The starting design is a nanobody aimed at UPF0235 protein AM324_05585 from Candidatus Thorarchaeota archaeon SMTZ1-83. Every structure and every change in binding here comes from computation, not experiment.

Target: MEGWMFSLMFRHAVWENKEGTFIRITARPKSKSRELVLSLEDESLVVNLTSPAREGKANTELLKRLSRLLGVSGGRVSLVSGHKSKGKTVFIEGLTAEQVLRILQEVTNDK

Starting nanobody: EVQLVESGGGLVQAGGSLRLSCVASGITISSHRMAWYRQPPGNERDWVATIDTGRIDYADSVKGRFTVSRDNAKNTLYLQMNSLEPEDTATYYCWDSNYAIWGQGTLVTVSS

Folding the sequences together gives this model.
Amino acid sequence: MEGWMFSLMFRHAVWENKEGTFIRITARPKSKSRELVLSLEDESLVVNLTSPAREGKANTELLKRLSRLLGVSGGRVSLVSGHKSKGKTVFIEGLTAEQVLRILQEVTNDK
Amino acid sequence: EVQLVESGGGLVQAGGSLRLSCVASGITISSHRMAWYRQPPGNERDWVATIDTGRIDYADSVKGRFTVSRDNAKNTLYLQMNSLEPEDTATYYCWDSNYAIWGQGTLVTVSS
Repeated sequence: MEGWMFSLMFRHAVWENKEGTFIRITARPKSKSRELVLSLEDESLVVNLTSPAREGKANTELLKRLSRLLGVSGGRVSLVSGHKSKGKTVFIEGLTAEQVLRILQEVTNDK
Repeated sequence: EVQLVESGGGLVQAGGSLRLSCVASGITISSHRMAWYRQPPGNERDWVATIDTGRIDYADSVKGRFTVSRDNAKNTLYLQMNSLEPEDTATYYCWDSNYAIWGQGTLVTVSS
């Protein structure tokens, strides 16, 4: 399939195993922007979060908004690393990297 | 040419029902990951429901009220919306994940 072109452009930000897809996140807490996705870069997806970076509020917002963006129930999205860091890794059960990249590129290209 | 065309939107009173259709042309959608999103006035596009081979997921706000389905013979994706509330007012979009294309949208207005 044609997904290899998308993977080539963003191979460090989005990658898969046989169970699902990982996304490397750079979070920007306390953002005034309503739009979740600021940019999709080679090394990470840069996201705006309105919550402060404390007591897991930003993490809860990230997982909920990301699941809604990608069209999966919240139980399919988990935080793998970076619980106390702006650099985070999330896992999306049951989606391929191509499926994830397609919607991420659509939301960034509309800008 | 590959297209998704939504229809079935309109004005409905709270508590009412609507069925949206998304007719695909230029592709066969029977095995595709398809979804419905909606964009309320003044807000970003928000996920509603996804149908994939063997799996259907719904946003929490619509579970029990909305049902996604597809009719492979008509190459059409459906969204049955019951117990509509004013916050369901939005433009509803069909999305094909395999081809990365949106439909043009159909407006649903729910009045009290």

Residues are numbered sequentially along each chain, not by an antibody scheme.

The nanobody sits across a helix end and the loop after it. Its Arg33, Tyr37, Trp47 and Thr50 hydrogen-bond to the target's backbone from Leu69 to Gly71, while its Glu44, Asp46 and Asp57 pair with the target's Arg65, Arg68 and Arg76, respectively. CDR3 lies against another target helix, at Arg102, Ile103 and Glu106. All mutations are in the nanobody, and each mutant is built on and compared with the running best.

## Mutant 1

Arg55 lies against the target's like-charged Arg76, Trp95 rests on its Arg102, Ile103 and Glu106, and Tyr99 grazes its Arg102. What do R55Y, W95F and Y99F do together?

Prediction: They weaken binding, and the model finds no reliable placement. A smaller ring at 95 may cover less of the helix, but the three effects cannot be separated.

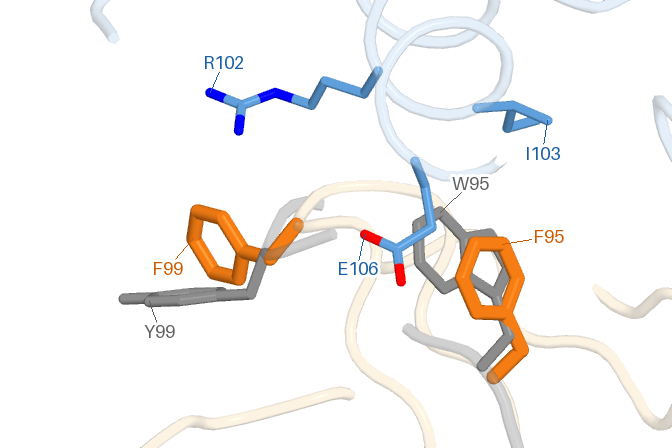
W95F and Y99F appear near the target's Arg102, Ile103 and Glu106, with old side chains gray, new ones orange and target residues blue. Dashes in these pictures mark polar contacts in a single prediction; the description keeps to bonds found in a majority of the models.

## Mutant 2

Asp57 pairs with the target's Arg76, while Trp95 and Ala100 both touch its Arg102. How do D57Q, W95K and A100R fare?

Prediction: The mutant is far less likely to bind, with no settled pose. Losing an acid while adding two positive charges probably suits this arginine-rich surface poorly.

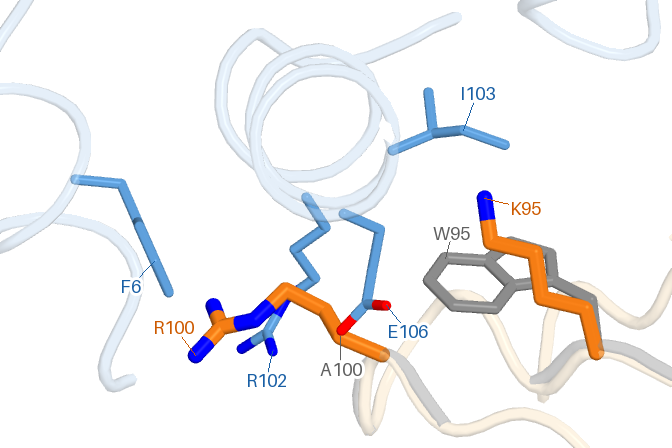
A100R and W95K are overlaid on the earlier pose near the target's Arg102, Ile103 and Glu106.

## Mutant 3

Arg33 bonds to the backbone of the target's Leu70 and Gly71, Arg55 meets its Arg76, and Ala59 has no lasting contact. What follows from R33E, R55M and A59G?

Prediction: The trio is severely damaging and leaves the placement uncertain. Glutamate cannot donate hydrogen bonds as arginine does, which may contribute.

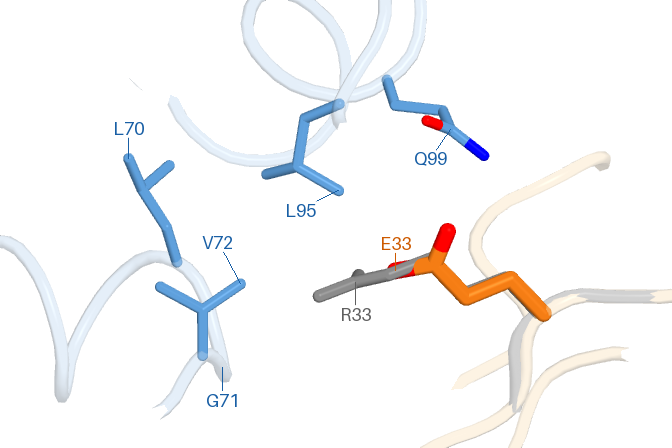
R33E is overlaid on the earlier pose near the target's Leu70, Gly71 and Leu95.

## Mutant 4

Asp57, in CDR2, forms a salt bridge with the target's Arg76. What if D57E lengthens it by one carbon?

Prediction: Binding strengthens greatly, and this becomes the running best. Glu57 keeps the bridge, lies against Arg76 and hydrogen-bonds to both the side chain and backbone of the target's Ser73. The nanobody's Ser97 also gains a backbone hydrogen bond with the target's Arg102. In this setting, extra reach seems to let one acid serve two partners.

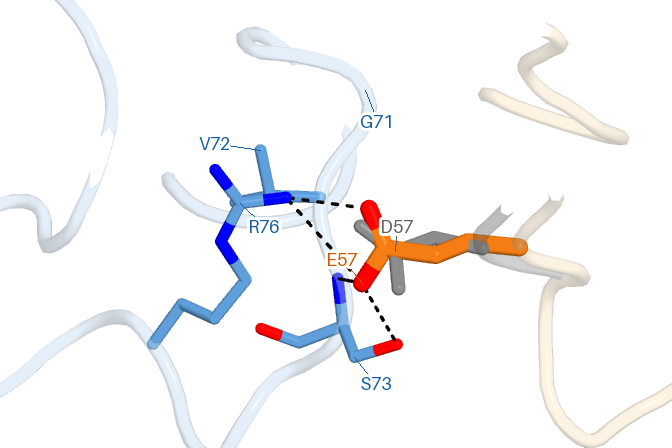
D57E is shown beside the target's Ser73 and Arg76.

## Mutant 5

Thr50 bonds to the target's Gly71, Glu57 to its Ser73 and Arg76, and Ser97 to its Arg102. What about T50I, E57Q and S97T?

Prediction: The mutant underperforms badly in silico, without a dependable pose. Removing the hydroxyl at 50 and the charge at 57 could each cost a polar contact.

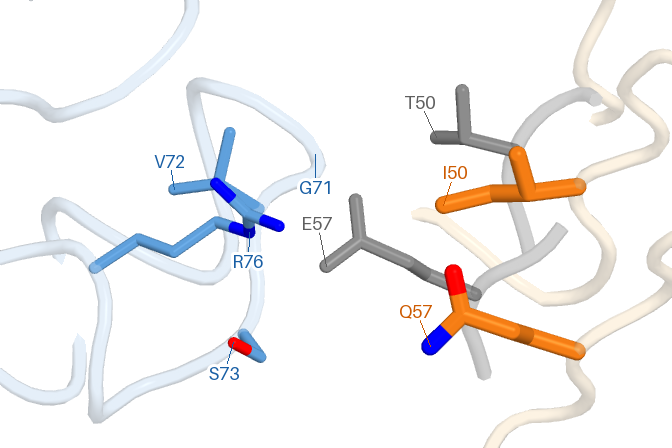
E57Q and T50I are shown near the target's Gly71, Ser73 and Arg76.

## Mutant 6

Glu57 holds the target's Ser73 and Arg76, while Ser97 and Ala100 contact its Arg102. Where do E57T, S97L and A100G lead?

Prediction: Binding weakens sharply, and no clear arrangement emerges. Threonine cannot form the salt bridge, though the other mutations may matter as much.

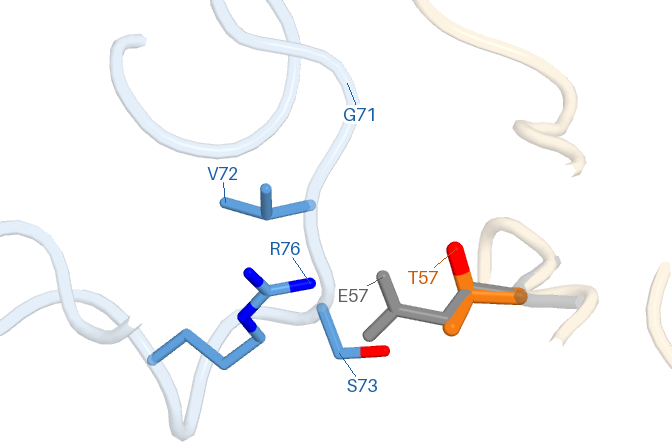
E57T is overlaid on the earlier pose beside the target's Ser73 and Arg76.

## Mutant 7

Ser97 shares a backbone hydrogen bond with the target's Arg102. What does S97L do alone?

Prediction: It is highly damaging, and the model cannot place the nanobody reliably. The old contact does not explain why; perhaps a wholly nonpolar side chain fits poorly here.

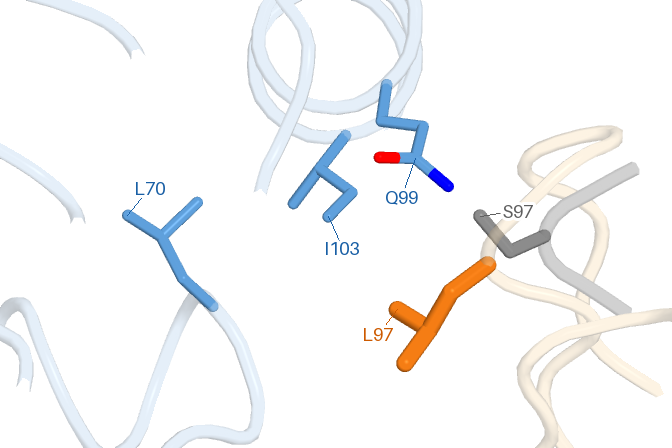
S97L is shown near the target's Leu70, Gln99 and Ile103.

## Mutant 8

Thr50 bonds to the target's Gly71 and Ser97 to its Arg102, while Tyr99 has no stable partner. How do T50S, S97Y and Y99E compare?

Prediction: Together they are advantageous and become the running best. Ser50 keeps the Gly71 bond, and Glu99 only brushes Arg102. Tyr97 bonds to the backbone of the target's Leu70 and rests on its Leu95 and Gln99.

Meanwhile, the nanobody's Arg33 loses its Leu70 bond, and its Glu44 lets go of the target's Leu36 and Arg65. Tyrosine's mix of ring and hydroxyl may outweigh those losses, but no mutation is isolated.

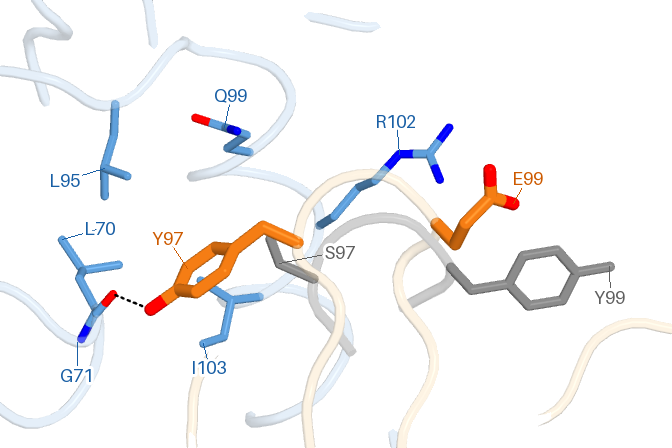
S97Y and Y99E are shown near the target's Leu70, Leu95, Gln99 and Arg102.

## Mutant 9

Arg33 bonds to the target's Gly71 and Tyr97 to its Leu70, and both touch its Leu95. What comes of R33G with Y97W?

Prediction: Binding is much less likely, by the model, and the pose is unresolved. Glycine removes a side chain and tryptophan lacks the hydroxyl, so both bonds may be lost.

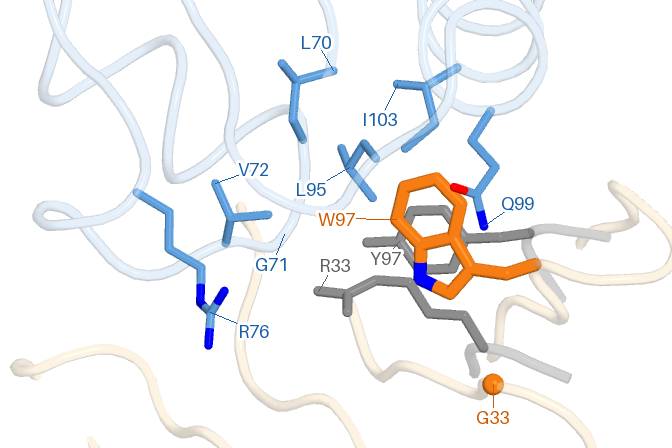
Y97W and R33G are shown near the target's Leu70, Gly71 and Leu95.

## Mutant 10

Asn98 only skims the target's Gln99 and Arg102. How does N98Y fare?

Prediction: It weakens binding greatly, leaving no trustworthy pose. Such light contacts do not account for this, though asparagine may help shape CDR3.

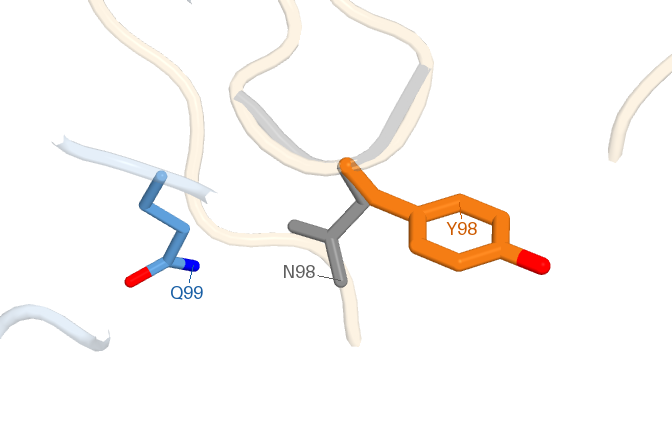
N98Y is overlaid on the earlier pose near the target's Gln99.

## Mutant 11

Thr28, in CDR1, has no persistent contact with the target. Does T28D matter?

Prediction: It is tolerated, with little change, and is not carried forward. Asp28 also stays clear, probably too distant for its charge to count, although the nanobody's Trp95 regains contact with the target's Arg102.

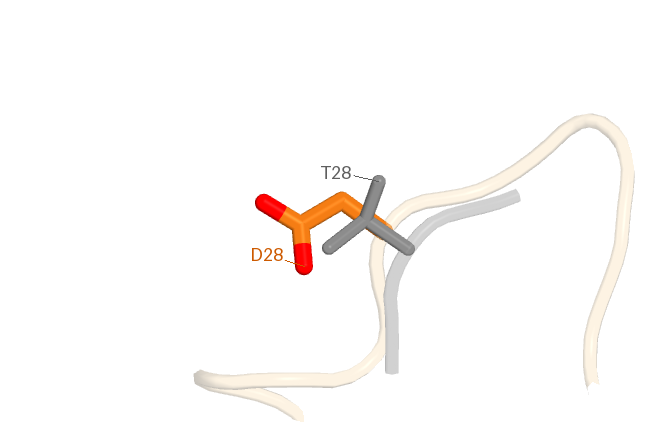
T28D is shown with no target residue close enough to draw.

## Mutant 12

Glu57 engages the target's Ser73 and Arg76. What happens when E57D restores the original acid?

Prediction: Binding is about the same, and Glu57 stays. Asp57 keeps the salt bridge and the Ser73 side-chain bond but not the backbone bond, while the nanobody's Arg55 gains a bridge to the target's Glu93. Glutamate's earlier advantage thus seems to depend on the surrounding sequence.

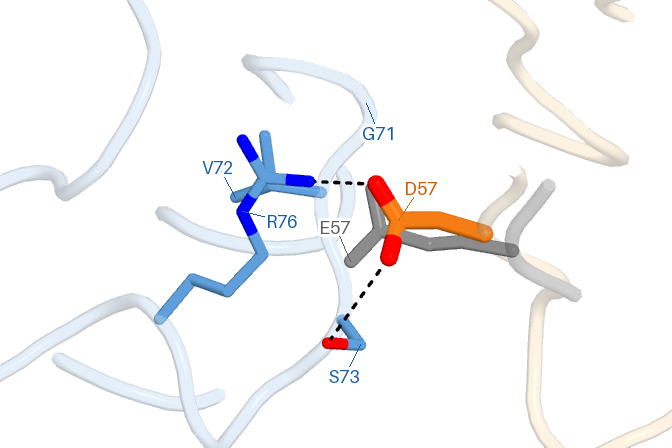
E57D is shown beside the target's Ser73 and Arg76.

## Mutant 13

Glu57 pairs with the target's Arg76, Trp95 covers its Ile103 and Glu106, and Tyr97 bonds to its Leu70. What do E57Q, W95A and Y97F bring?

Prediction: The mutant falls far behind in silico, with no convincing placement. A charge, a large ring and a hydroxyl vanish together, and any could be responsible.

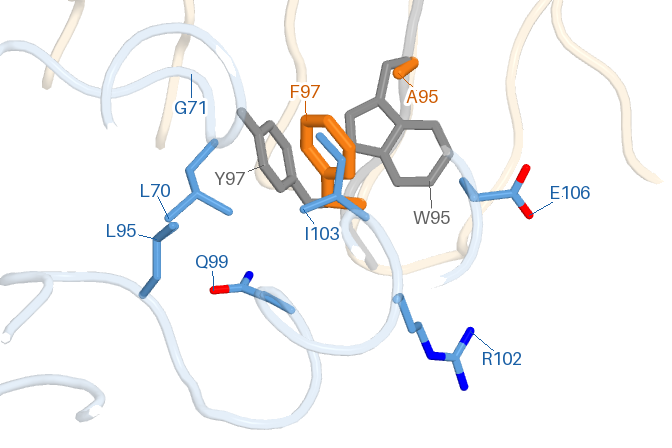
Y97F and W95A are overlaid on the earlier pose near the target's Leu70, Ile103 and Glu106.

## Mutant 14

Ala100 sits against the target's Arg102. What does the longer side chain of A100M do?

Prediction: It is strongly damaging. Met100 lies on the target's Glu98 and Gln99, with a backbone hydrogen bond to Arg102. The nanobody's Tyr37, Glu44 and Arg45 gain polar contacts, but its Arg33 leaves the target's Leu95, and its Trp47 leaves Val72 and Ser73. The bulk seems to shift the nanobody, so new contacts need not mean a better fit.

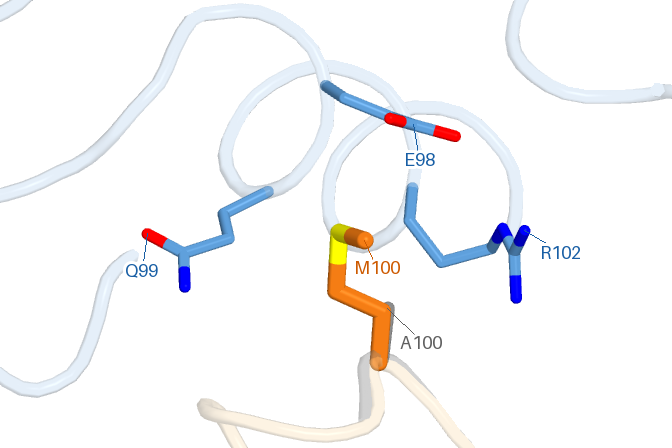
A100M is shown near the target's Glu98, Gln99 and Arg102, with the old binder overlaid on the new pose.

## Mutant 15

Arg33 bonds to the target's Gly71 backbone and leans on its Leu95. What is the effect of R33I?

Prediction: Binding weakens steeply, and the placement becomes uncertain. Isoleucine offers greasy surface but no hydrogen bond, suggesting that arginine's long reach and polar tip matter.

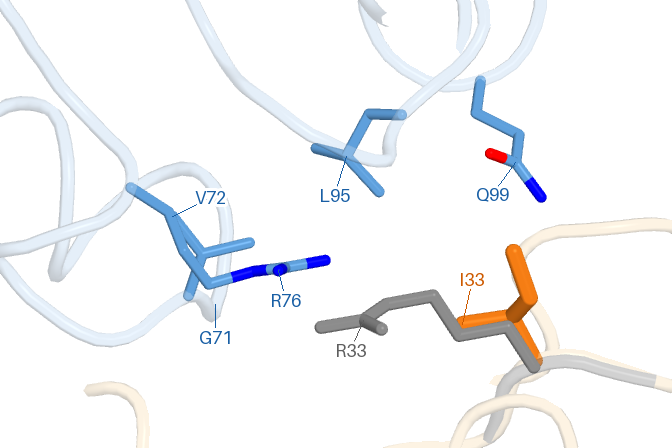
R33I is overlaid on the earlier pose near the target's Gly71 and Leu95.

## Mutant 16

Arg33 contacts the target's Gly71 and Leu95, while Asn98 grazes its Gln99 and Arg102. How about R33Y with N98K?

Prediction: The pair is far less likely to bind, and the model settles on no pose. Rigid tyrosine may miss arginine's backbone partner, and lysine brings positive charge near Arg102.

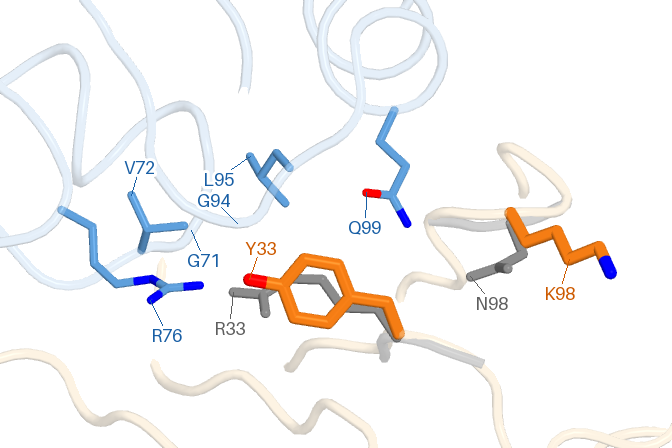
R33Y and N98K are overlaid on the earlier pose near the target's Gly71, Leu95 and Gln99.

## Mutant 17

Gly54 has no lasting contact, while Tyr97 bonds to the target's Leu70 and touches its Leu95 and Gln99. What do G54V and Y97N do?

Prediction: They strengthen binding and become the running best. Val54 still has no steady partner, but Asn97 bonds to the backbone of the target's Gln99 and nestles against Gln99 and Ile103. The nanobody's Arg33 recovers its Leu70 bond, and its Trp95 again meets the target's Arg102. The smaller amide may leave Arg33 room, though valine could also help by shaping CDR2.

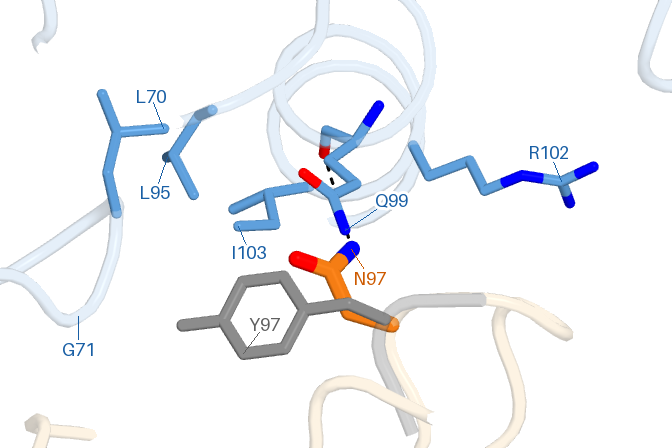
Y97N is shown near the target's Leu70, Gln99 and Ile103.

## Mutant 18

Ser50 bonds to the target's Gly71, and Glu57 contacts its Val72, Ser73 and Arg76. What results from S50Q with E57L?

Prediction: The pair is very damaging, with no reliable pose. Leucine cannot make the acid's polar contacts, and glutamine may crowd the target's loop.

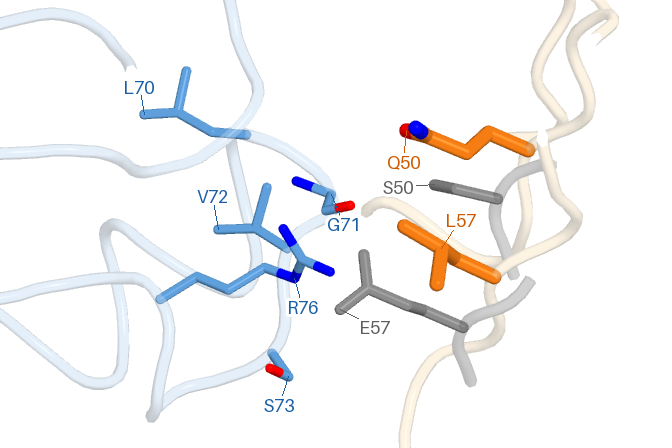
E57L and S50Q are shown near the target's Gly71, Ser73 and Arg76.

## Mutant 19

Ser50 and Glu57 hold the target's Gly71, Ser73 and Arg76. What if S50Q is paired with E57M?

Prediction: This mutant also underperforms heavily in silico and lacks a clear placement. Methionine has length but no charge; since both mutants share Gln50, however, position 57 cannot take all the blame.

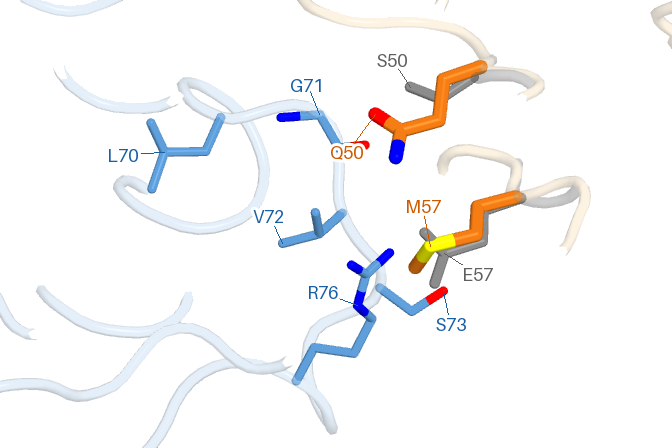
E57M and S50Q are overlaid on the earlier pose near the target's Gly71, Ser73 and Arg76.

## What the target wants

The overall best is mutant 17, carrying T50S, G54V, D57E, S97N and Y99E. It has a confidently modelled interface and is predicted to bind far better than the start.

Final nanobody: EVQLVESGGGLVQAGGSLRLSCVASGITISSHRMAWYRQPPGNERDWVASIDTVRIEYADSVKGRFTVSRDNAKNTLYLQMNSLEPEDTATYYCWDNNEAIWGQGTLVTVSS

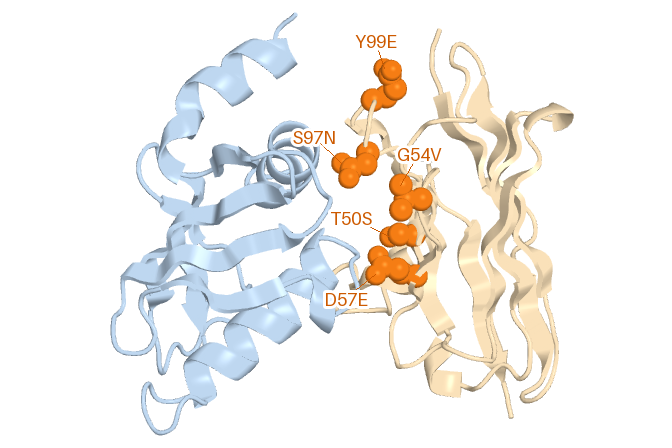
The final complex shows the target in pale blue, the nanobody in pale orange and the changed side chains as orange spheres.

The predictions favor hydrogen bonds to the target's backbone from Leu69 to Gly71, supplied by the nanobody's Arg33, Tyr37, Trp47 and a small hydroxyl side chain at 50. They favor an acid at 57 facing the target's Ser73 and Arg76, and Asp46 pairs with its Arg68 in both the starting and final designs.

Against the target's helix from Gln99 to Glu106, they favor Trp95, a small residue at 100, and asparagine or tyrosine at 97, with the nanobody's Trp102 bonding to Glu106. The support for Trp95 and for the choices at 50 and 57 comes mostly from combined mutations, as does that for asparagine and tyrosine at 97.

The clearest mutations to avoid are R33I, S97L, N98Y and A100M, each predicted to be strongly damaging alone. Every mutant that removes the charge at 57 also fares far worse in the model, though always alongside other mutations.